The target is the small subunit of NADH-dependent nitrite reductase, an enzyme that reduces nitrite to ammonium.

Target sequence: MENNWIAIGHIDDIPLRGARCVKTPQGKIAVFRTAENEVFAIEDHCPHKGGPLSQGIVHGKAVTCPLHNWVISLESGKALGADEGAVATIDIRNEAGALSIRLTHQMMAAAE

The starting design is a 79-residue minibinder: QHSVAIVPKEDPGNFSVEISPGIYLLRFKGKFKLYEIDKNDPDKARFLADVTLSKKEVEEILKKHPDNVVINDYYIVIN

A model of the two together, with the target as the first chain:
């Protein structure tokens, strides 16, 4: 599988305890910046009913979905507490503040 | 081969703000909700209430808590 790293900008463009939504041909990816300046990328689609996690409340290494307050781990994409479900995590790298995510060839080619 | 653009979201003005320890006001799609998220039990988020706020009340809250406001108003678009 061919690895495609796509530059998505700079970490300073993401608010602390916030996110950016990355629209790709296959769907939306939420890219989060924690209060500790860590970055995580997961599908921007809450496993419950598809709420936009990028609009949720970032706390620690988790995000609370704005629709029905499921809490999703940013590290694993898994629902926390008593809820069950998961979203895919996406590889992300931070090179001196320059952010890139890794999209598979399949994710880019299926845009049509 | 691939282009990347920064695009404002269609529904701007969404935000969250921690208004006191563990208490968050969320504006999402024009509605305001309060949540409780305890740092010592962060796996759970408790919905407290729907609230109604005037524009002036919102402005005052944001001014009172400037370091706690988070606004996520942009998409990054990959073609």
């Amino acid at each position: 599988m061919e690895n495609n790293w796509i530059a998505i900008g700079h970490i300073d463009d993401i608010p602390l305890r916030g996110a950016r939504c990355v629209k790709t041909p296959q769907g939306k990816i939420a890219v989060f910046r924690t209060a500790e300046n860590e970055v995580f990328a997961i599908e921007d689609h809450c496993p419950h009913k598809g709420g936009p996690l990028s609009q949720g409340i970032v706390h620690g290494k988790a995000v609370t979905c704005p629709l029905h307050n499921w809490v999703i781990s940013l590290e694993s994409g898994k629902a926390l507490g008593a809820d069950e479900g998961a979203v895919a995590t996406i590889d992300i790298r931070n090179e001196a503040g320059a952010l890139s995510i890794r999209l598979t060839h399949q994710m880019m080619a299926a845009a049509e | 081969q691939h282009s990347v653009a920064i695009v404002p979201k269609e529904d701007p003005g969404n935000f969250s703000v921690e208004i006191s320890p563990g208490i968050y006001l969320l504006r999402f799609k024009g509605k305001f909700k309060l949540y409780e998220i305890d740092k010592n039990d962060p796996d759970k988020a408790r919905f407290l209430a729907d609230v109604t706020l005037s524009k002036k009340e919102v402005e005052e809250i944001l001014k009172k808590h400037p370091d706690n406001v988070v606004i996520n108003d942009y998409y990054i678009v990959i073609n």

The site has two neighbouring parts. The binder's last strand pairs with the target backbone at C21 and K23, near the charged side chains of target R20 and K23. Beside it, the binder's third and fourth strands cover a largely nonpolar patch around target I57, P66 and L67. All structures and outcomes described here are a model's predictions, and none is an experimental measurement. Each mutant carries one edit to the binder and is compared with the running best, initially the starting design.

The first mutant, Y35P, is far inferior by the score. Binder Y35, in the fourth strand, packs against target I57 and N69 and hydrogen-bonds to the backbone of P66, whereas the mutant cannot be placed on the target with confidence. Proline lacks a backbone amide hydrogen and fits poorly in a sheet, so it probably disturbs the strand as well as removing these contacts.

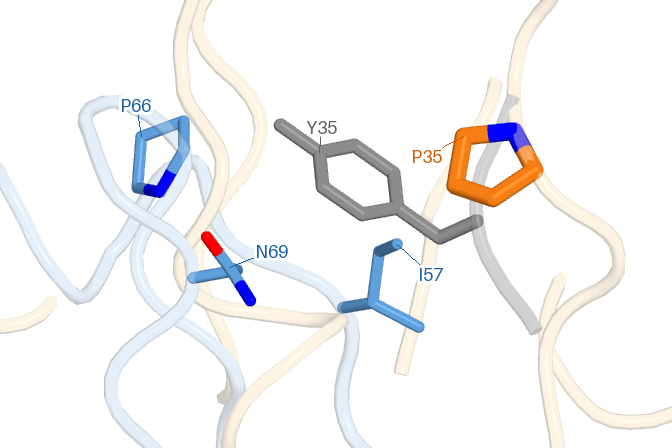
Y35P laid onto the earlier design's pose near target I57, P66 and N69, with the old side chain gray, the new one orange and target residues blue. In every panel, a dashed line is a polar contact in that particular model; the discussion ignores those that don't recur across predictions.

With D43N, predicted binding is unchanged. This loop residue stops resting on target L80 and hydrogen-bonds to the backbone of target K61, while binder P42 gains a backbone hydrogen bond to target H59. The exchange appears to be an even one.

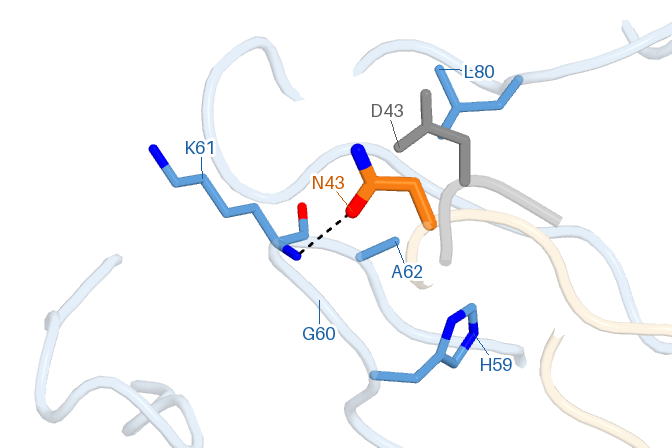
D43N near target H59, K61 and L80, with the old binder laid onto the new pose.

I76F scores about level with the running best. In the last strand, phenylalanine keeps isoleucine's packing on target I8, R20 and V22 and its backbone pairing with C21 and K23, and also reaches target D13. The site seems to accept a larger hydrophobic group without rewarding it.

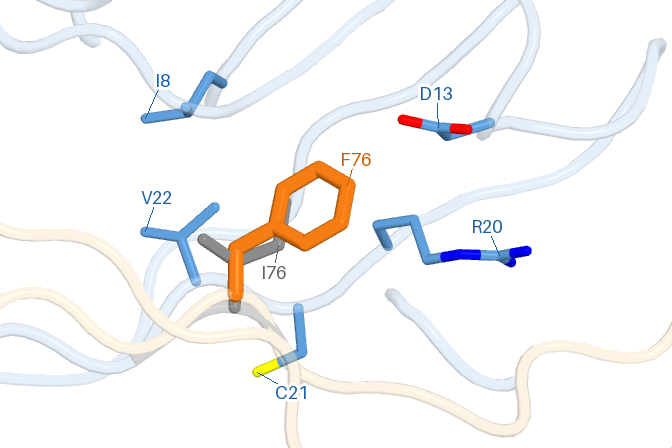
I76F beside target I8, D13, R20, C21 and V22.

Predicted binding also holds steady for I37A. The loop isoleucine lies against target I57 and H59, while alanine only grazes H59. Either that packing contributes little, or new contacts compensate, among them a hydrogen bond from binder K33 to the backbone of target P66.

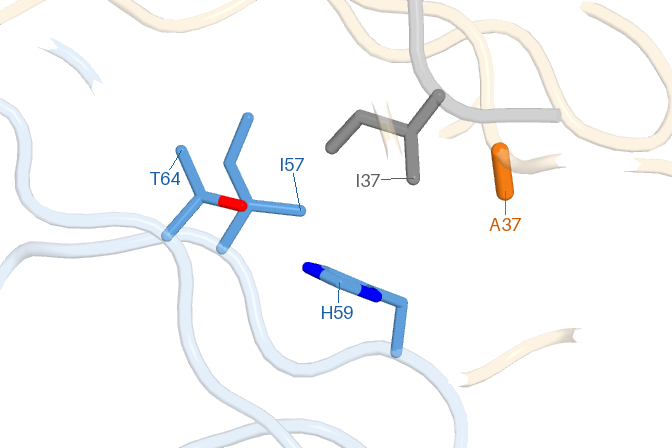
I37A beside target I57, H59 and T64.

E10W makes no appreciable difference to the score. The loop glutamate forms a salt bridge with target K23, and tryptophan finds no lasting contact in its place. A charge pair made from this loop therefore looks dispensable, perhaps because it is exposed to water.

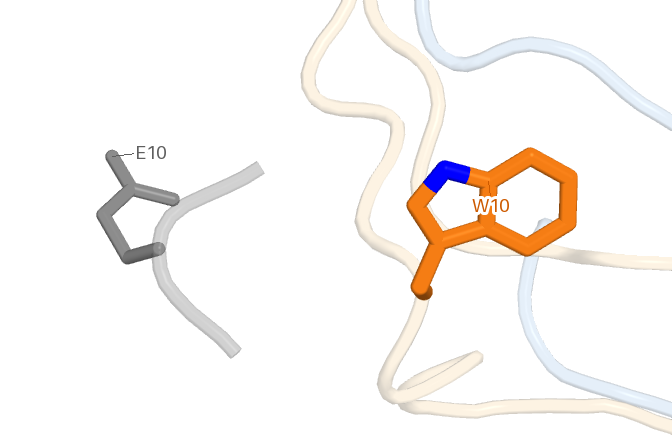
E10W, with the old binder laid onto the new pose and no target residue close enough to draw.

Y74D leaves predicted binding where it was. In the last strand, tyrosine packing on target R20 gives way to a salt bridge with the same residue, and binder N14 and N72 lose hydrogen bonds to target Q55. Arginine can partner either an aromatic ring or a carboxylate, and here the two seem to serve equally.

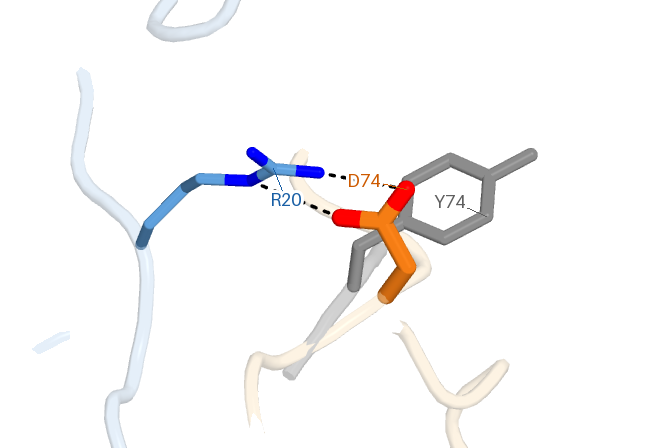
Y74D beside target R20.

The mutant Y24F is neither superior nor inferior by the score. Its third-strand ring still packs on target I57 and now also meets target R17, suggesting that the tyrosine hydroxyl is not needed.

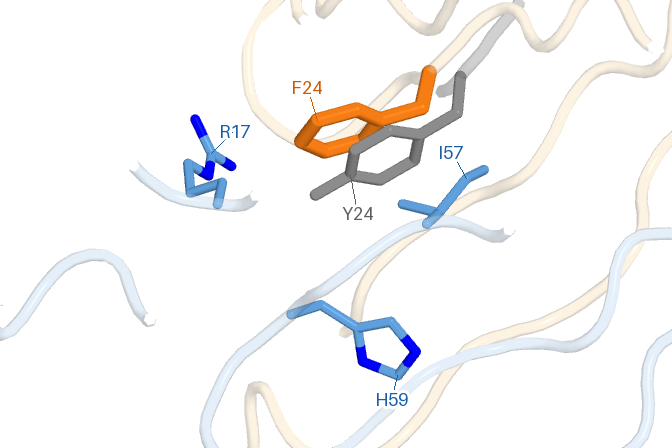
Y24F beside target R17, I57 and H59.

For S16G, predicted binding is essentially the same. This second-strand serine only brushes target I57, and glycine makes no persistent contact. Binder I37 and N72 lose some packing, apparently at little cost.

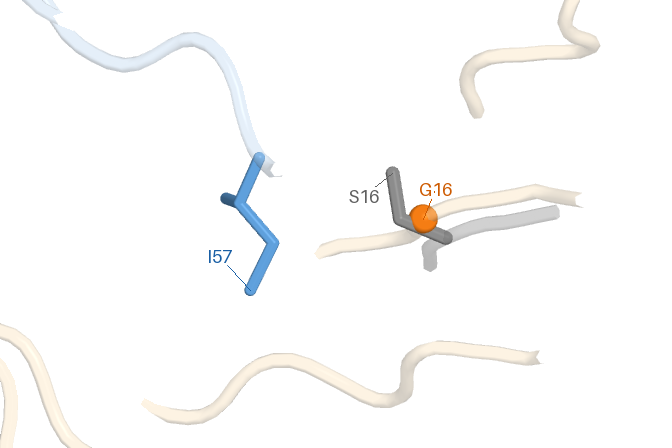
S16G near target I57.

I71L likewise leaves the score about the same. Both isomers sit in a loop in marginal contact with target P15 and R20, where the branching of the side chain probably matters little.

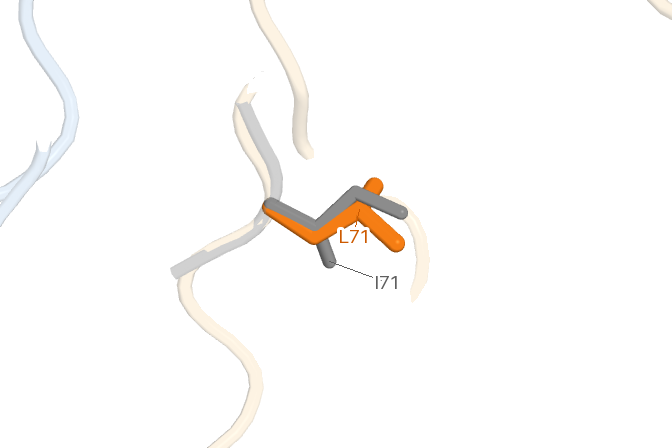
I71L, with no target residue close enough to draw.

N40K brings no change in predicted binding. Neither side chain at this loop position holds a contact with the target, so the added positive charge has no evident partner. Contacts shift elsewhere, including new hydrogen bonds from binder K33 to target P66 and N69, without net benefit.

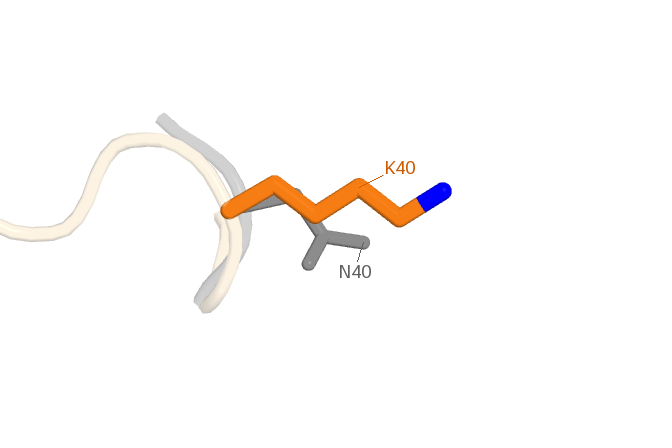
N40K, with the old binder laid onto the new pose and no target residue close enough to draw.

Under Y24G, predicted binding is sharply reduced. The ring that covers target I57 is gone, and the model finds no reliable binding arrangement. Since phenylalanine is tolerated here, the likely requirement is nonpolar bulk, although a flexible glycine may also destabilize the binder's third strand.

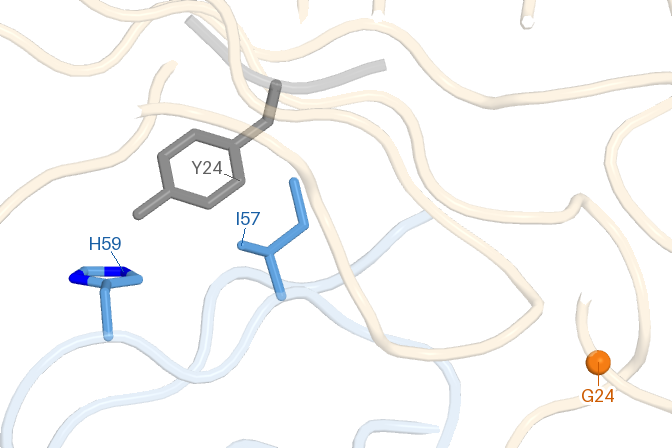
Y24G laid onto the earlier design's pose, near target I57 and H59.

D43S is on a par with the running best. Serine lies against target L80 as aspartate does, which again suggests that this loop position has no need of a negative charge.

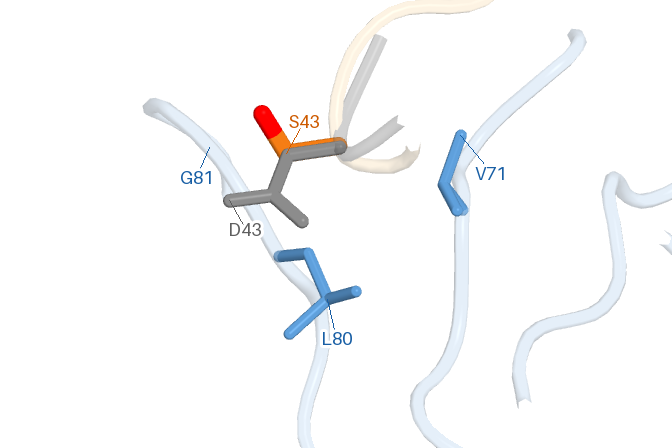
D43S beside target V71, L80 and G81.

Y35I is superior by the score and becomes the running best. Isoleucine keeps the packing on target I57 but gives up tyrosine's contacts with P66 and N69, while binder K33 hydrogen-bonds to N69 and the P66 backbone. Those lysine bonds also appear in mutants with unchanged scores, so they cannot alone explain the gain. A plausible reading is that a beta-branched hydrophobic residue suits the fourth strand, as proline does not, while still covering target I57.

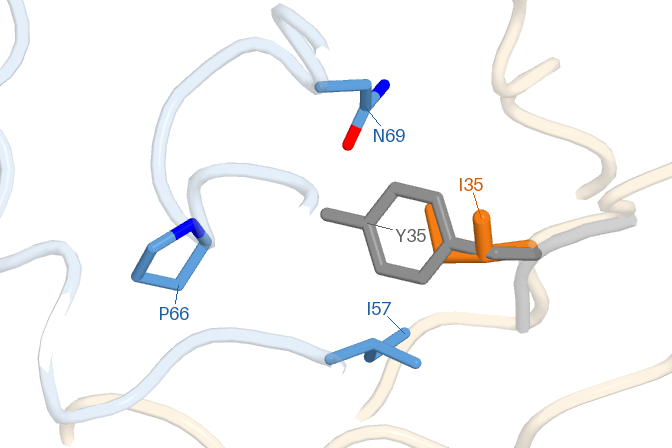
Y35I beside target I57, P66 and N69.

When D43N is added to the Y35I design, predicted binding is unchanged. Asparagine again leaves target L80 for the backbone of K61, and binder P42 meets target H59 and G60. Contacts are lost at binder I37, A45 and D67, so the rearrangement may simply balance out.

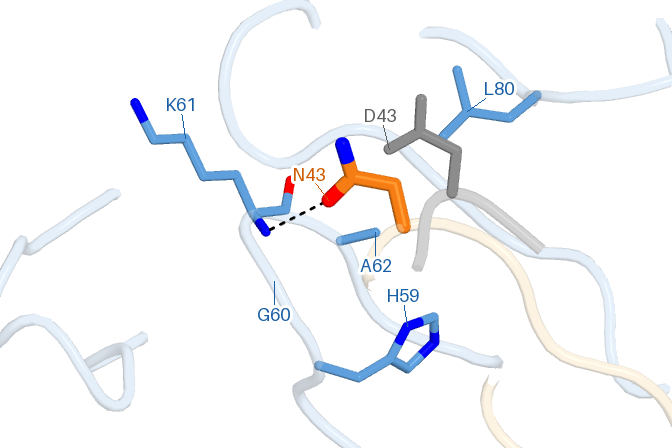
D43N in the Y35I design near target H59, G60, K61 and L80, with the old binder laid onto the new pose.

I35A is inferior by the score, and isoleucine stays. Alanine makes no sustained contact with the target, losing the packing on I57 with no other contact change to account for the decline. This supports the inference that binder position 35 needs enough nonpolar reach to meet the patch.

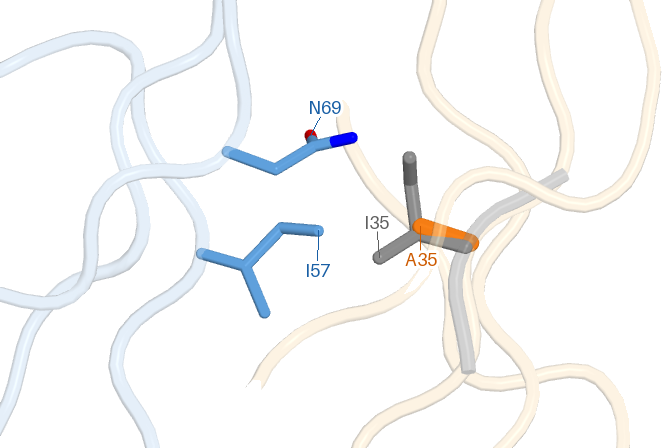
I35A near target I57 and N69.

With Y75D, predicted binding is greatly improved, and the edit joins Y35I in the running best. The last-strand tyrosine packs on target C21 and K23, whereas aspartate lets go of C21, stays against K23 and forms a salt bridge with it. The paired strands may hold these opposite charges in register. That could explain why this bridge matters when the one from binder E10 to the same lysine does not, though it remains an inference.

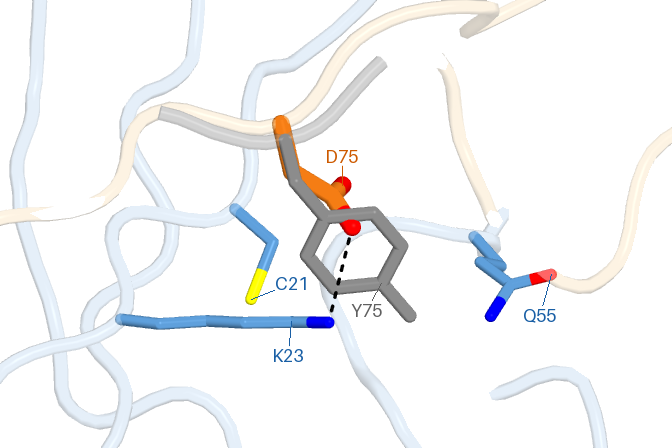
Y75D beside target C21, K23 and Q55.

On the Y35I/Y75D design, D43N yields much the same score and is not kept. Asparagine now only skims target V71 and L80, where aspartate packs on L80, consistent with a peripheral role for this loop residue.

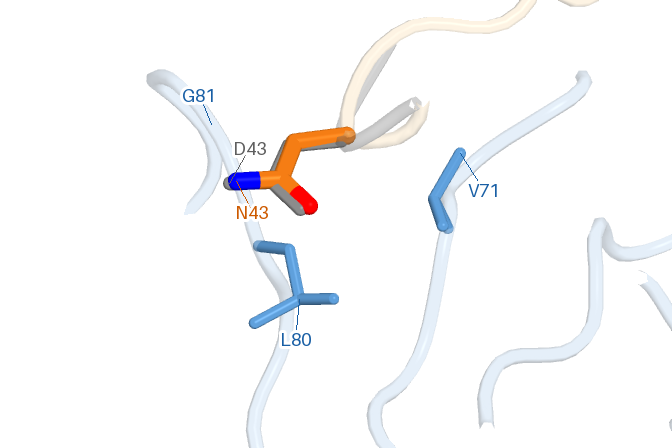
D43N in the Y35I/Y75D design, near target V71, L80 and G81.

The best design overall is Y35I/Y75D, which is far superior to the start by the score and has a confidently predicted interface.

Final sequence: QHSVAIVPKEDPGNFSVEISPGIYLLRFKGKFKLIEIDKNDPDKARFLADVTLSKKEVEEILKKHPDNVVINDYDIVIN

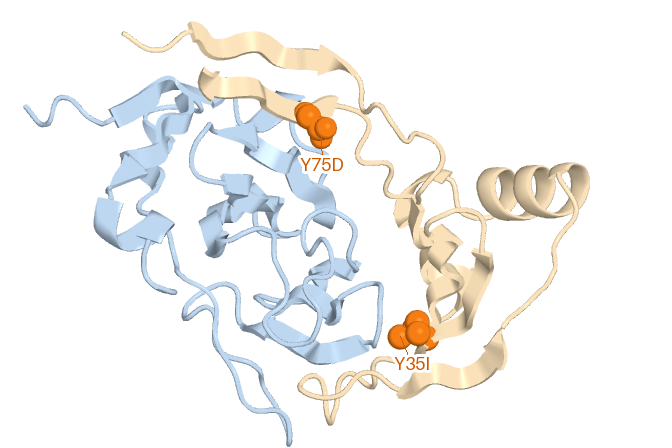
The whole final complex, with the target pale blue, the binder pale orange and the side chains changed by Y35I/Y75D as orange spheres.

For this target, the predictions favor a binder that combines strand pairing with a hydrophobic cover over target I57. The cover calls for an aromatic residue, tyrosine or phenylalanine, at binder position 24, and for isoleucine at 35, which is preferred to both tyrosine and alanine. On the pairing strand, the clearest preference is aspartate at binder position 75, opposite target K23, while isoleucine or phenylalanine at 76 sits against target I8 and V22. The modelled interface also includes binder L26 and F28 on target P66, binder K33 and N72 as hydrogen-bond partners, and binder I78 continuing the strand pairing, but these positions are untested.

Binder positions 10, 16, 37, 40, 43, 71 and 74 tolerate the edits tried, and a new salt bridge or hydrogen bond does not by itself improve predicted binding. The changes to avoid, by these predictions, are those that uncover target I57 or are likely to disrupt the strands above it: glycine at binder position 24, and proline or alanine at 35.